Scientist: The target is a DUF2508 family protein from Paenibacillus spiritus: MCWWRKESTAGRSKREAVPEDWGHVVRDVHAARMDWERAYLMFDEAVGQDQIDYAIYILEAAERKYQIQLKQAKKLSAEQGLLGE

The starting antibody Fv, numbered sequentially along each chain, is: VH: DVQLQESGPSLVKPSQTLSLTCSVTGDSIGGAYLSWIRKFPGNRLEYMGYVNASGNIYYNPSLKSRISITRDTSKNQYYLDLNSVTTEDTATYYCANEIRAYWGQGTLVTVSA VL: DIVLTQSPATLSVTPGNSVSLSCRASQSVETSVHWYQQKSHESPRLLIKFASILHSGIPSRFSGSGSGTDFTLSINSVETEDFGMYFCQQIFILPYTFGGGTKLEIK

Predicted starting complex, target first:
């Protein structure tokens, strides 16, 4: 069956299907997405010009960070064939 | 309160450019994030694109060669141009700040010879 | 593009009863789903954001749940002003996409 299953006597497969750098990329994308959602809700709740101005900057920064991380994940996936695209 | 209002012609001939204006009144939220969304006959909604406060623009790839979103922040106005229209572009067009849940009333644009 | 499939297409309900509307995504969108109500000749009205957060000013009889690919909008004790179209929208990956809608009508 799967060679990684046979070598996982300690409960963790030494032949993980996802490389270590891919694991960090996935976590970074998720963290950036959570930051974007938080900023989205901050923008939704902002009251008054100062809060609105601040929320705009935070949201735009979070959106750009998310798009950067997503682009890196797609590039890495294509180079390693993990997503088949 | 913030209000969004679409304006423009209700009838456009095929091959022409559909041009709409979104006027934003009320608080200064209007410079933050503005999207264009259209609803076709039969209740299909399509996200067309946006412009954010820094002036960064996104276009739906399905429209990329035909769509232009621009703005005049001094007038709090946002513009949609859709080139080379066909009858398939007949829809109700909305401008919106989706994050704050502000939507215009929508304007029906019919593309007909 | 991410396809959202709403079911049923039409739902007939007697006021006072409760209903659930389904939205299913062609791939995971985590919790990045909004729910809108749209009545005839009106613009969309945001009900639920991020799958489960009730938008300010929306009656508490509305609620949302789900994550990944399967999402539900629930309406407890439907009132006559609740009938109309209901749309889900994913905001996970651009272009954002909408479901085909569920028509809620009074029986």
């Amino acid at each position: 069956m799967c060679w990684w299953r046979k070598e996982s006597t300690a409960g963790r497969s030494k032949r993980e299907a996802v490389p270590e750098d891919w694991g960090h990329v996935v976590r970074d994308v998720h963290a950036a997405r959570m930051d974007w959602e938080r900023a989205y809700l901050m923008f939704d709740e902002a009251v008054g010009q100062d809060q609105i101005d601040y929320a705009i900057y935070i949201l735009e920064a979070a959106e750009r960070k998310y798009q950067i991380q997503l682009k890196q994940a797609k590039k890495l996936s294509a180079e390693q064939g993990l997503l088949g695209e | 309160d913030v209000q969004l209002q679409e304006s423009g012609p209700s009838l456009v001939k095929p091959s022409q450019t559909l041009s709409l204006t979104c006027s934003v009144t009320g608080d200064s939220i209007g410079g933050a994030y503005l999207s264009w969304i259209r609803k076709f006959p039969g209740n299909r909604l399509e996200y067309m694109g946006y412009v954010n406060a820094s002036g960064n623009i996104y276009y739906n790839p399905s429209l990329k060669s035909r769509i232009s979103i621009t703005r005049d922040t001094s007038k709090n106005q946002y513009y949609l141009d859709l080139n080379s229209v066909t009858t398939e572009d007949t829809a109700t067009y909305y401008c919106a700040n989706e994050i704050r849940a502000y939507w215009g009333q929508g304007t029906l644009v019919t593309v007909s010879a | 593009d991410i396809v959202l499939t709403q079911s049923p297409a039409t739902l007939s309900v007697t006021p006072g009863n409760s209903v659930s509307l389904s939205c299913r995504a062609s791939q995971s969108v985590e919790t990045s789903v909004h729910w809108y109500q749209q009545k005839s000749h009106e613009s969309p009205r945001l009900l639920i954001k991020f799958a489960s957060i009730l938008h300010s000013g929306i009656p508490s009889r509305f609620s949302g749940s789900g994550s990944g690919t399967d999402f539900t909008l629930s309406i407890n004790s439907v009132e006559t002003e609740d009938f109309g179209m209901y749309f889900c929208q994913q905001i996970f990956i651009l272009p954002y996409t909408f479901g085909g809608g569920t028509k809620l009508e009074i029986k």

Colleague: Each effect reflects how a prediction model rates the interface, so structures and outcomes alike are computed, not measured.

Scientist: The first trial is light-chain Ile91Leu, in CDR-L3. What happens?

Colleague: Predicted binding is about the same, so the parent sequence, our best so far, stays. Leucine keeps the backbone hydrogen bond to target Arg33 and the packing on target Tyr40, but loses target Trp36. Light-chain Glu30 gains a hydrogen bond to target His30.

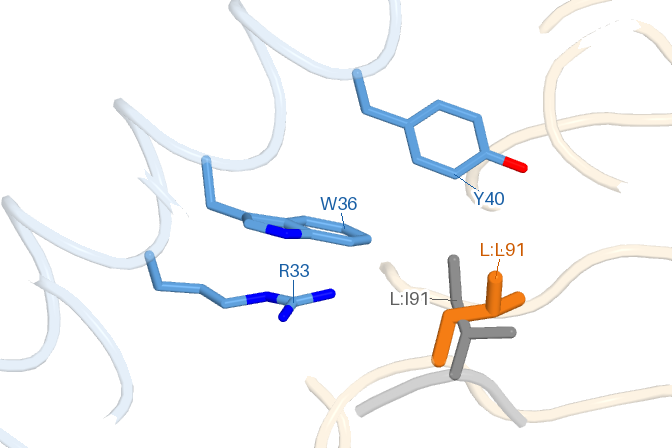
Light-chain Ile91Leu, with the old side chain gray, the new one orange, and target Arg33, Trp36 and Tyr40 blue. These views use one predicted model apiece and draw its polar contacts as dashes; the description keeps to bonds found in a majority of the models.

Scientist: What about light-chain Phe50Pro, in CDR-L2?

Colleague: It is predicted to bind worse. Phenylalanine lies against target Trp36, Glu37, Tyr40 and Leu41, a broad patch that proline probably cannot cover. The variant has no reliable modelled placement.

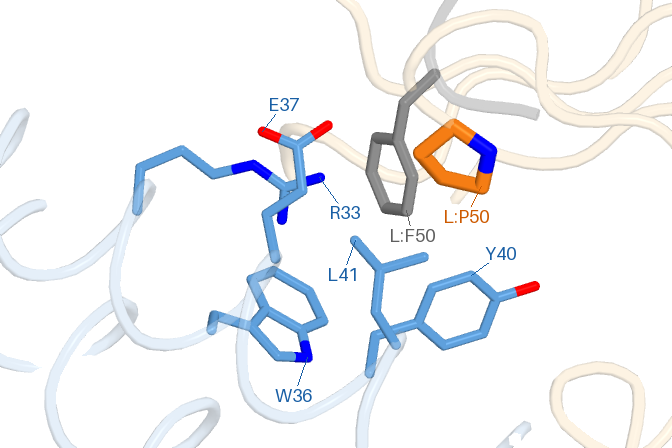
Light-chain Phe50Pro with target Trp36, Glu37, Tyr40 and Leu41.

Scientist: And heavy-chain Ser28Pro, in CDR-H1?

Colleague: Expected affinity hardly moves, and serine stays. Its hydrogen bond to target Gln49 disappears with nothing steady in its place, suggesting that bond is dispensable.

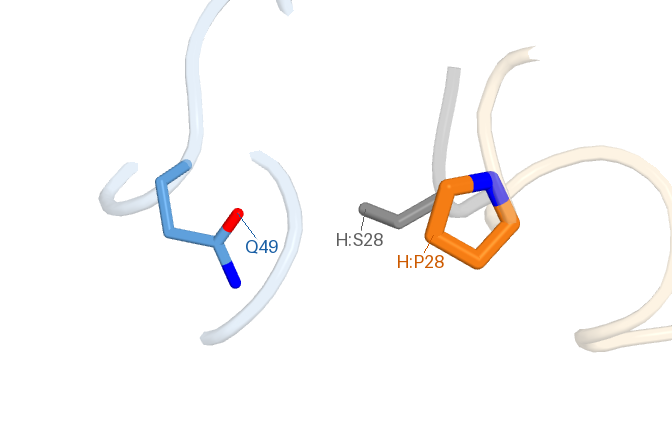
Heavy-chain Ser28Pro with target Gln49.

Scientist: What does light-chain Phe50Val do?

Colleague: It is expected to reduce affinity, and the bound arrangement becomes uncertain. Valine is hydrophobic, but presumably too short to span the target surface from Trp36 to Leu41.

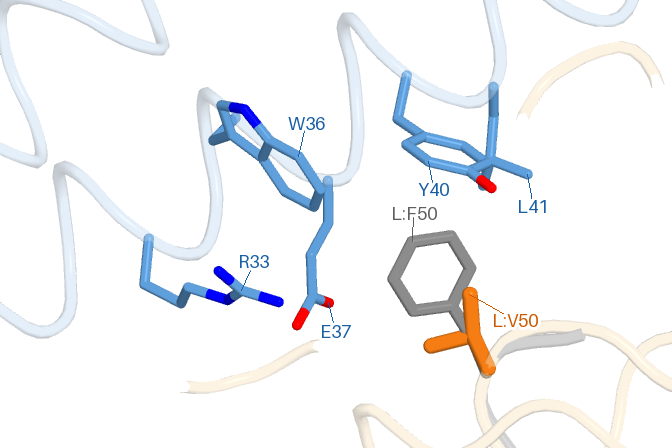
Light-chain Phe50Val, overlaid on the parent pose, with target Trp36, Tyr40 and Leu41.

Scientist: And light-chain Phe50Lys?

Colleague: That variant is predicted to bind more weakly. Lysine could in principle pair with target Glu37, but no dependable pose emerges. Together, these replacements suggest that the patch favors a broad aromatic face.

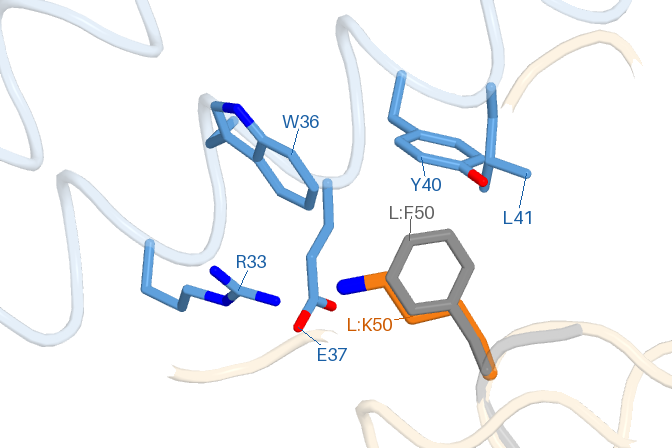
Light-chain Phe50Lys, overlaid on the parent pose, with target Trp36, Glu37 and Tyr40.

Scientist: How does heavy-chain Ile99Pro, in CDR-H3, fare?

Colleague: It is predicted to bind about as well, and is not adopted. Proline rests against target Tyr40 and Phe43 as isoleucine does, so either nonpolar shape seems to suit those rings.

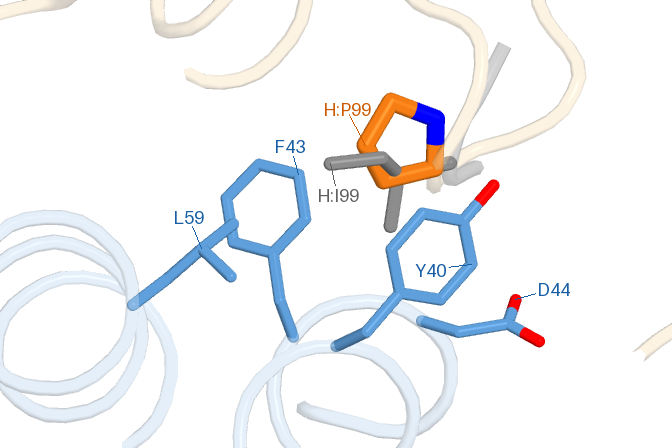
Heavy-chain Ile99Pro with target Tyr40 and Phe43.

Scientist: What about light-chain Thr31Arg, in CDR-L1?

Colleague: Predicted affinity is essentially unchanged, so threonine stays. It only grazes target Glu37, and arginine forms no lasting contact despite its complementary charge.

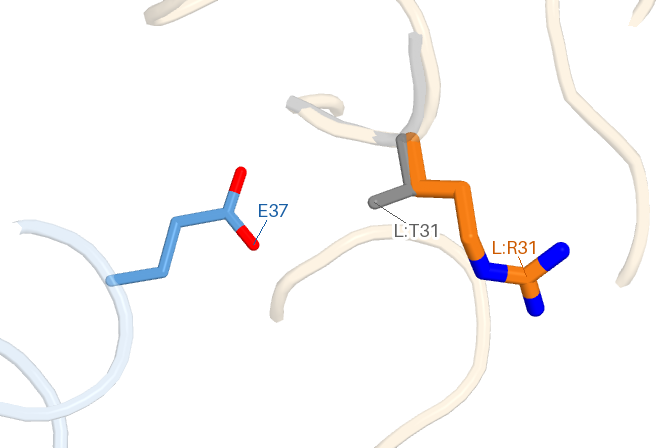
Light-chain Thr31Arg with target Glu37.

Scientist: And light-chain Phe92Met, in CDR-L3?

Colleague: Binding is expected to be similar, and the change is left out. Packing against target Arg33 gives way to a backbone hydrogen bond to target Tyr66, apparently an even trade.

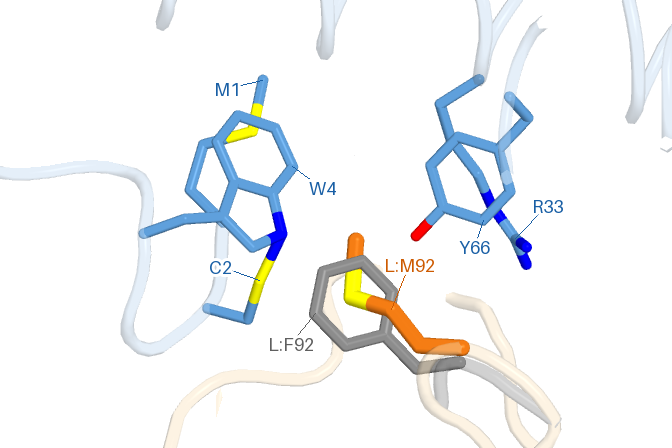
Light-chain Phe92Met with target Arg33 and Tyr66.

Scientist: What comes of heavy-chain Arg100His, in CDR-H3?

Colleague: It is predicted to bind worse. Arginine hydrogen-bonds to the target backbone at Phe43 and Ala46 and leans on target Phe43 and Asp44. Histidine, shorter and mostly neutral, probably cannot match that reach, though its placement is uncertain.

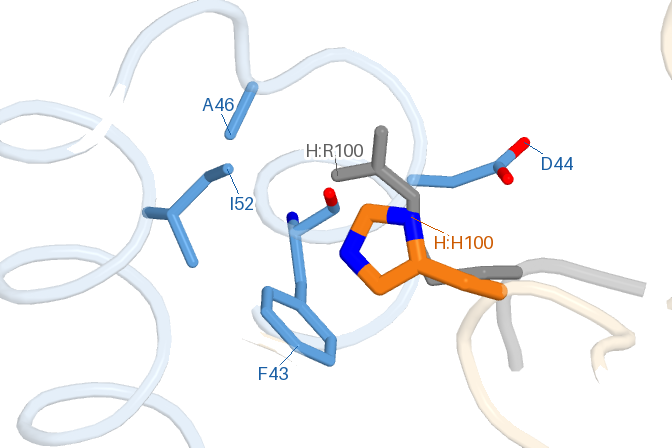
Heavy-chain Arg100His with target Phe43, Asp44 and Ala46.

Scientist: And light-chain Tyr96Asp, in CDR-L3?

Colleague: This change is expected to reduce affinity, and leaves no trustworthy pose. Tyrosine only brushes target Trp36, so its direct contacts do not explain the loss.

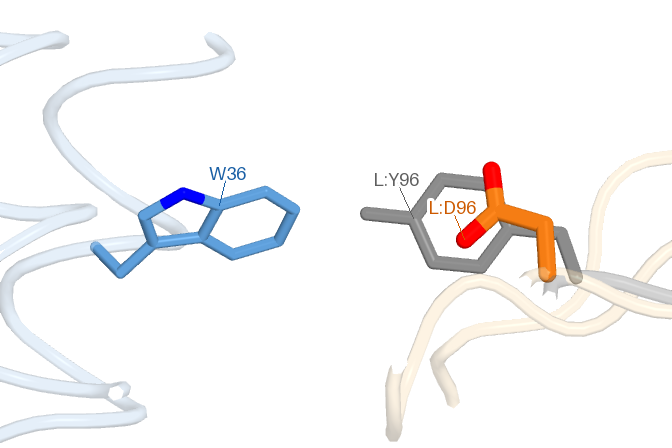
Light-chain Tyr96Asp with target Trp36.

Scientist: What about light-chain Lys49Phe, in the framework?

Colleague: Weaker binding is predicted. Lysine lies along target Leu41 and forms a salt bridge with target Asp44. The variant cannot be placed with confidence, but phenylalanine lacks the charge for that bridge, a likely cause.

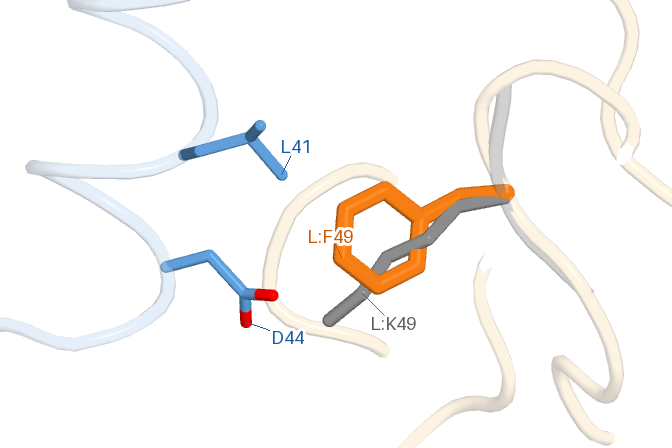
Light-chain Lys49Phe, overlaid on the parent pose, with target Leu41 and Asp44.

Scientist: How does light-chain Ile91Thr do?

Colleague: It is predicted to bind worse, with an unsettled pose. Isoleucine meets the rings of target Trp36 and Tyr40. Since leucine is tolerated, threonine may be too small or polar for that setting.

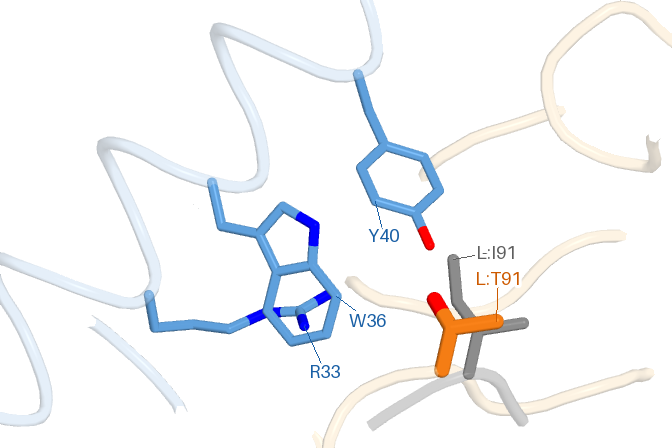
Light-chain Ile91Thr with target Arg33, Trp36 and Tyr40.

Scientist: And heavy-chain Ile29Thr, in CDR-H1?

Colleague: This variant is predicted to bind better and becomes the parent sequence. Threonine keeps the contact with target Ile52 but gives up target Phe43. Packing on target Asp44 passes from heavy-chain Arg100 to light-chain Lys49, and light-chain Phe92 leaves target Arg33. These shifts do not clearly explain the gain.

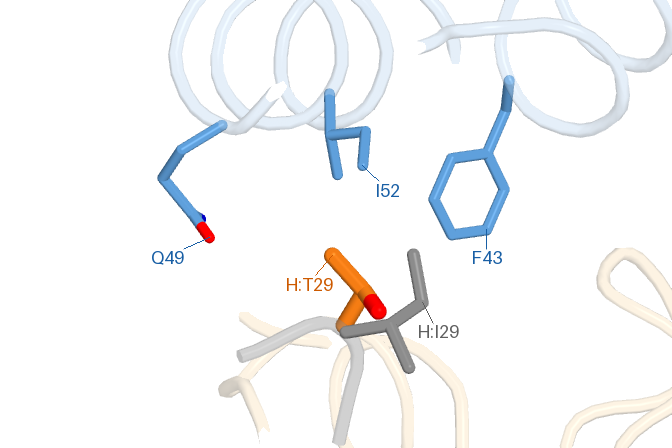
Heavy-chain Ile29Thr with target Phe43, Gln49 and Ile52.

Scientist: What does heavy-chain Asn52Met, in CDR-H2, do?

Colleague: It is expected to enhance affinity, and is carried forward. Asparagine touches target Glu60, while the longer, nonpolar methionine also reaches target Leu59, plausibly burying more hydrophobic surface. Heavy-chain Tyr33 and Asn97 now meet target Phe43, and light-chain Phe92 regains target Arg33. Heavy-chain Tyr50 loses its hydrogen bond to target Glu63, and light-chain Lys49 and Ile53 stop packing against target Asp44 and Leu41, respectively.

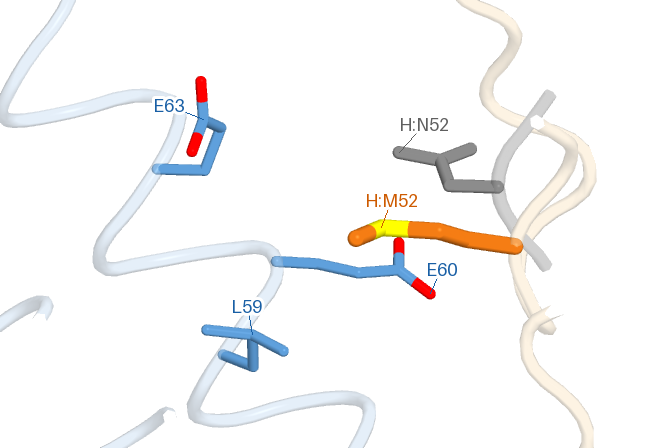
Heavy-chain Asn52Met with target Leu59, Glu60 and Glu63.

Scientist: And light-chain Tyr96Gln?

Colleague: It is predicted to bind far more weakly. Tyrosine skims target Trp36 and Glu63, whereas glutamine holds no steady contact, and heavy-chain Tyr50 regains its bond to target Glu63. That hardly explains so large a drop. Given the aspartate result too, the ring may support the binding loops.

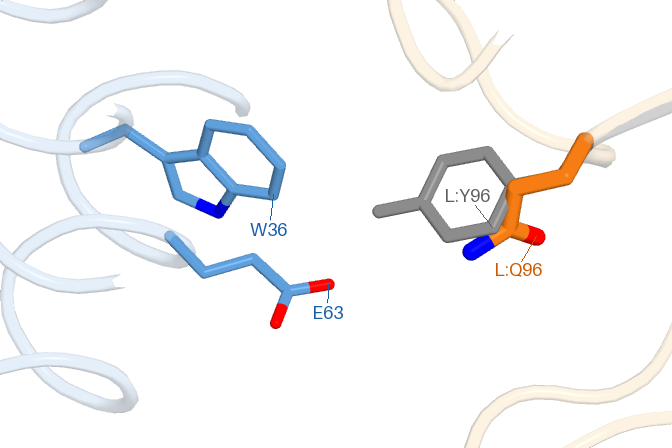
Light-chain Tyr96Gln with target Trp36 and Glu63.

Scientist: What about heavy-chain Ile99Val?

Colleague: Reduced affinity is expected. Valine touches target Tyr40, Phe43 and Asp44, just as isoleucine now does, and heavy-chain Tyr50 again bonds to target Glu63. The contacts leave this loss unexplained.

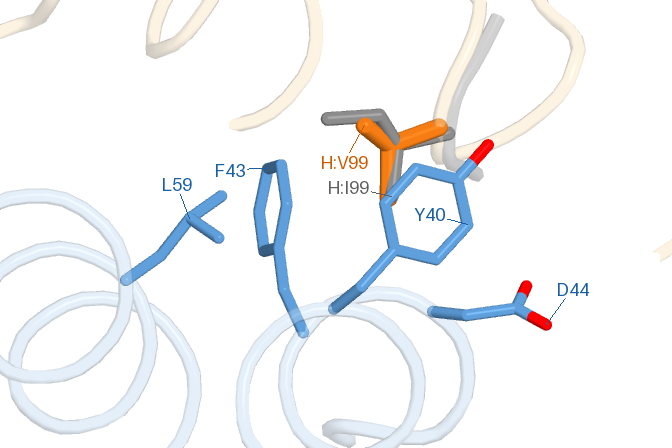
Heavy-chain Ile99Val with target Tyr40, Phe43 and Asp44.

Scientist: And heavy-chain Ile99Pro, on the current parent sequence?

Colleague: It is predicted to bind more tightly, and is kept. Proline retains target Tyr40 and Phe43 and trades target Asp44 for Leu59. Heavy-chain Ala32 and Tyr33 also settle against that leucine, and Tyr33 hydrogen-bonds to target Trp36. Target Phe43 loses its packing with heavy-chain Tyr33 and Asn97 and its backbone bond to heavy-chain Arg100. The nonpolar cluster around target Leu59 may supply the gain. This change is neutral in the starting design, so its benefit seems to depend on one or both adopted changes.

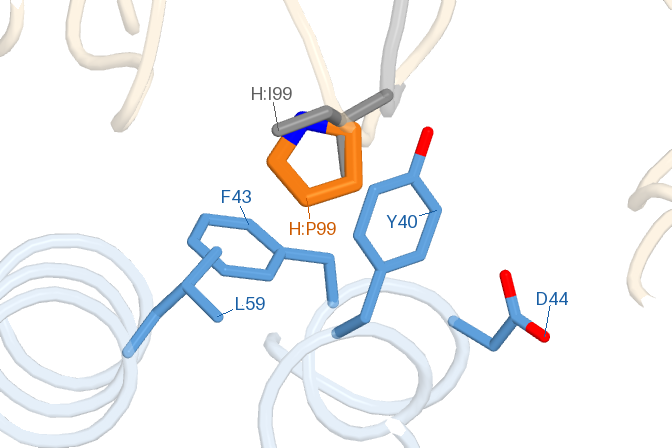
Heavy-chain Ile99Pro with target Tyr40, Phe43, Asp44 and Leu59.

Scientist: How does heavy-chain Ala53Tyr, in CDR-H2, fare?

Colleague: Predicted binding stays about level, so alanine remains. Tyrosine preserves the backbone hydrogen bond to target Glu60 and adds packing on target Ile56, while light-chain Phe92 picks up target Trp4. The extra contact brings no evident benefit.

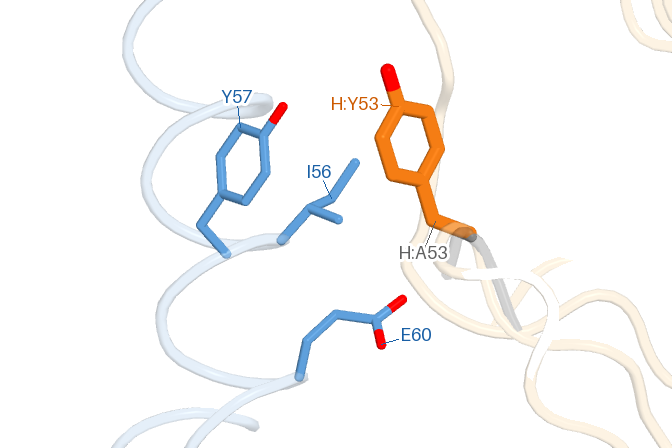
Heavy-chain Ala53Tyr with target Ile56, Tyr57 and Glu60.

Scientist: Which design is best overall?

Colleague: The one with heavy-chain Ile29Thr, Asn52Met and Ile99Pro. It is predicted to bind far better than the start, with moderate confidence in the modelled interface. Its sequence is: VH: DVQLQESGPSLVKPSQTLSLTCSVTGDSTGGAYLSWIRKFPGNRLEYMGYVMASGNIYYNPSLKSRISITRDTSKNQYYLDLNSVTTEDTATYYCANEPRAYWGQGTLVTVSA VL: DIVLTQSPATLSVTPGNSVSLSCRASQSVETSVHWYQQKSHESPRLLIKFASILHSGIPSRFSGSGSGTDFTLSINSVETEDFGMYFCQQIFILPYTFGGGTKLEIK

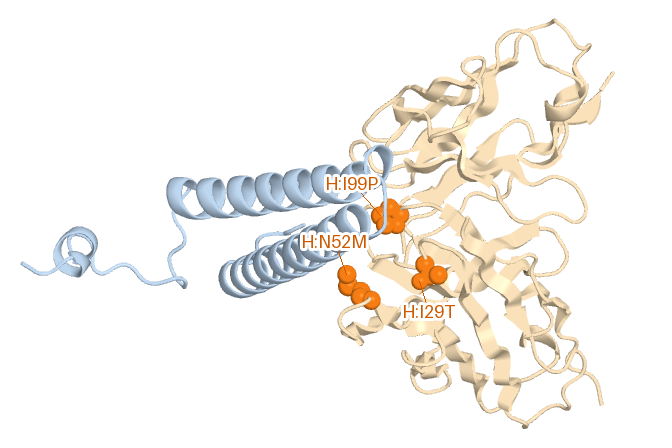
The final complex, with the target pale blue, the binder pale orange and the changed side chains as orange spheres.

Scientist: So what does this target want from a binder?

Colleague: On the light chain, the predictions favor aromatic Phe50 over target Trp36, Glu37, Tyr40 and Leu41, positive Lys49 beside target Asp44, and isoleucine or leucine at 91. They also favor light-chain Tyr96, despite its faint contact.

On the heavy chain, they favor long, charged Arg100 near target Phe43, threonine at 29 for unclear reasons, and flexible, nonpolar methionine at 52, which ends up against target Glu60 and Glu63. In that setting, they prefer compact proline at 99, among target Tyr40, Phe43 and Leu59.

They argue against removing the light-chain rings at 50 or 96, and against light-chain Lys49Phe or Ile91Thr and heavy-chain Arg100His or Ile99Val.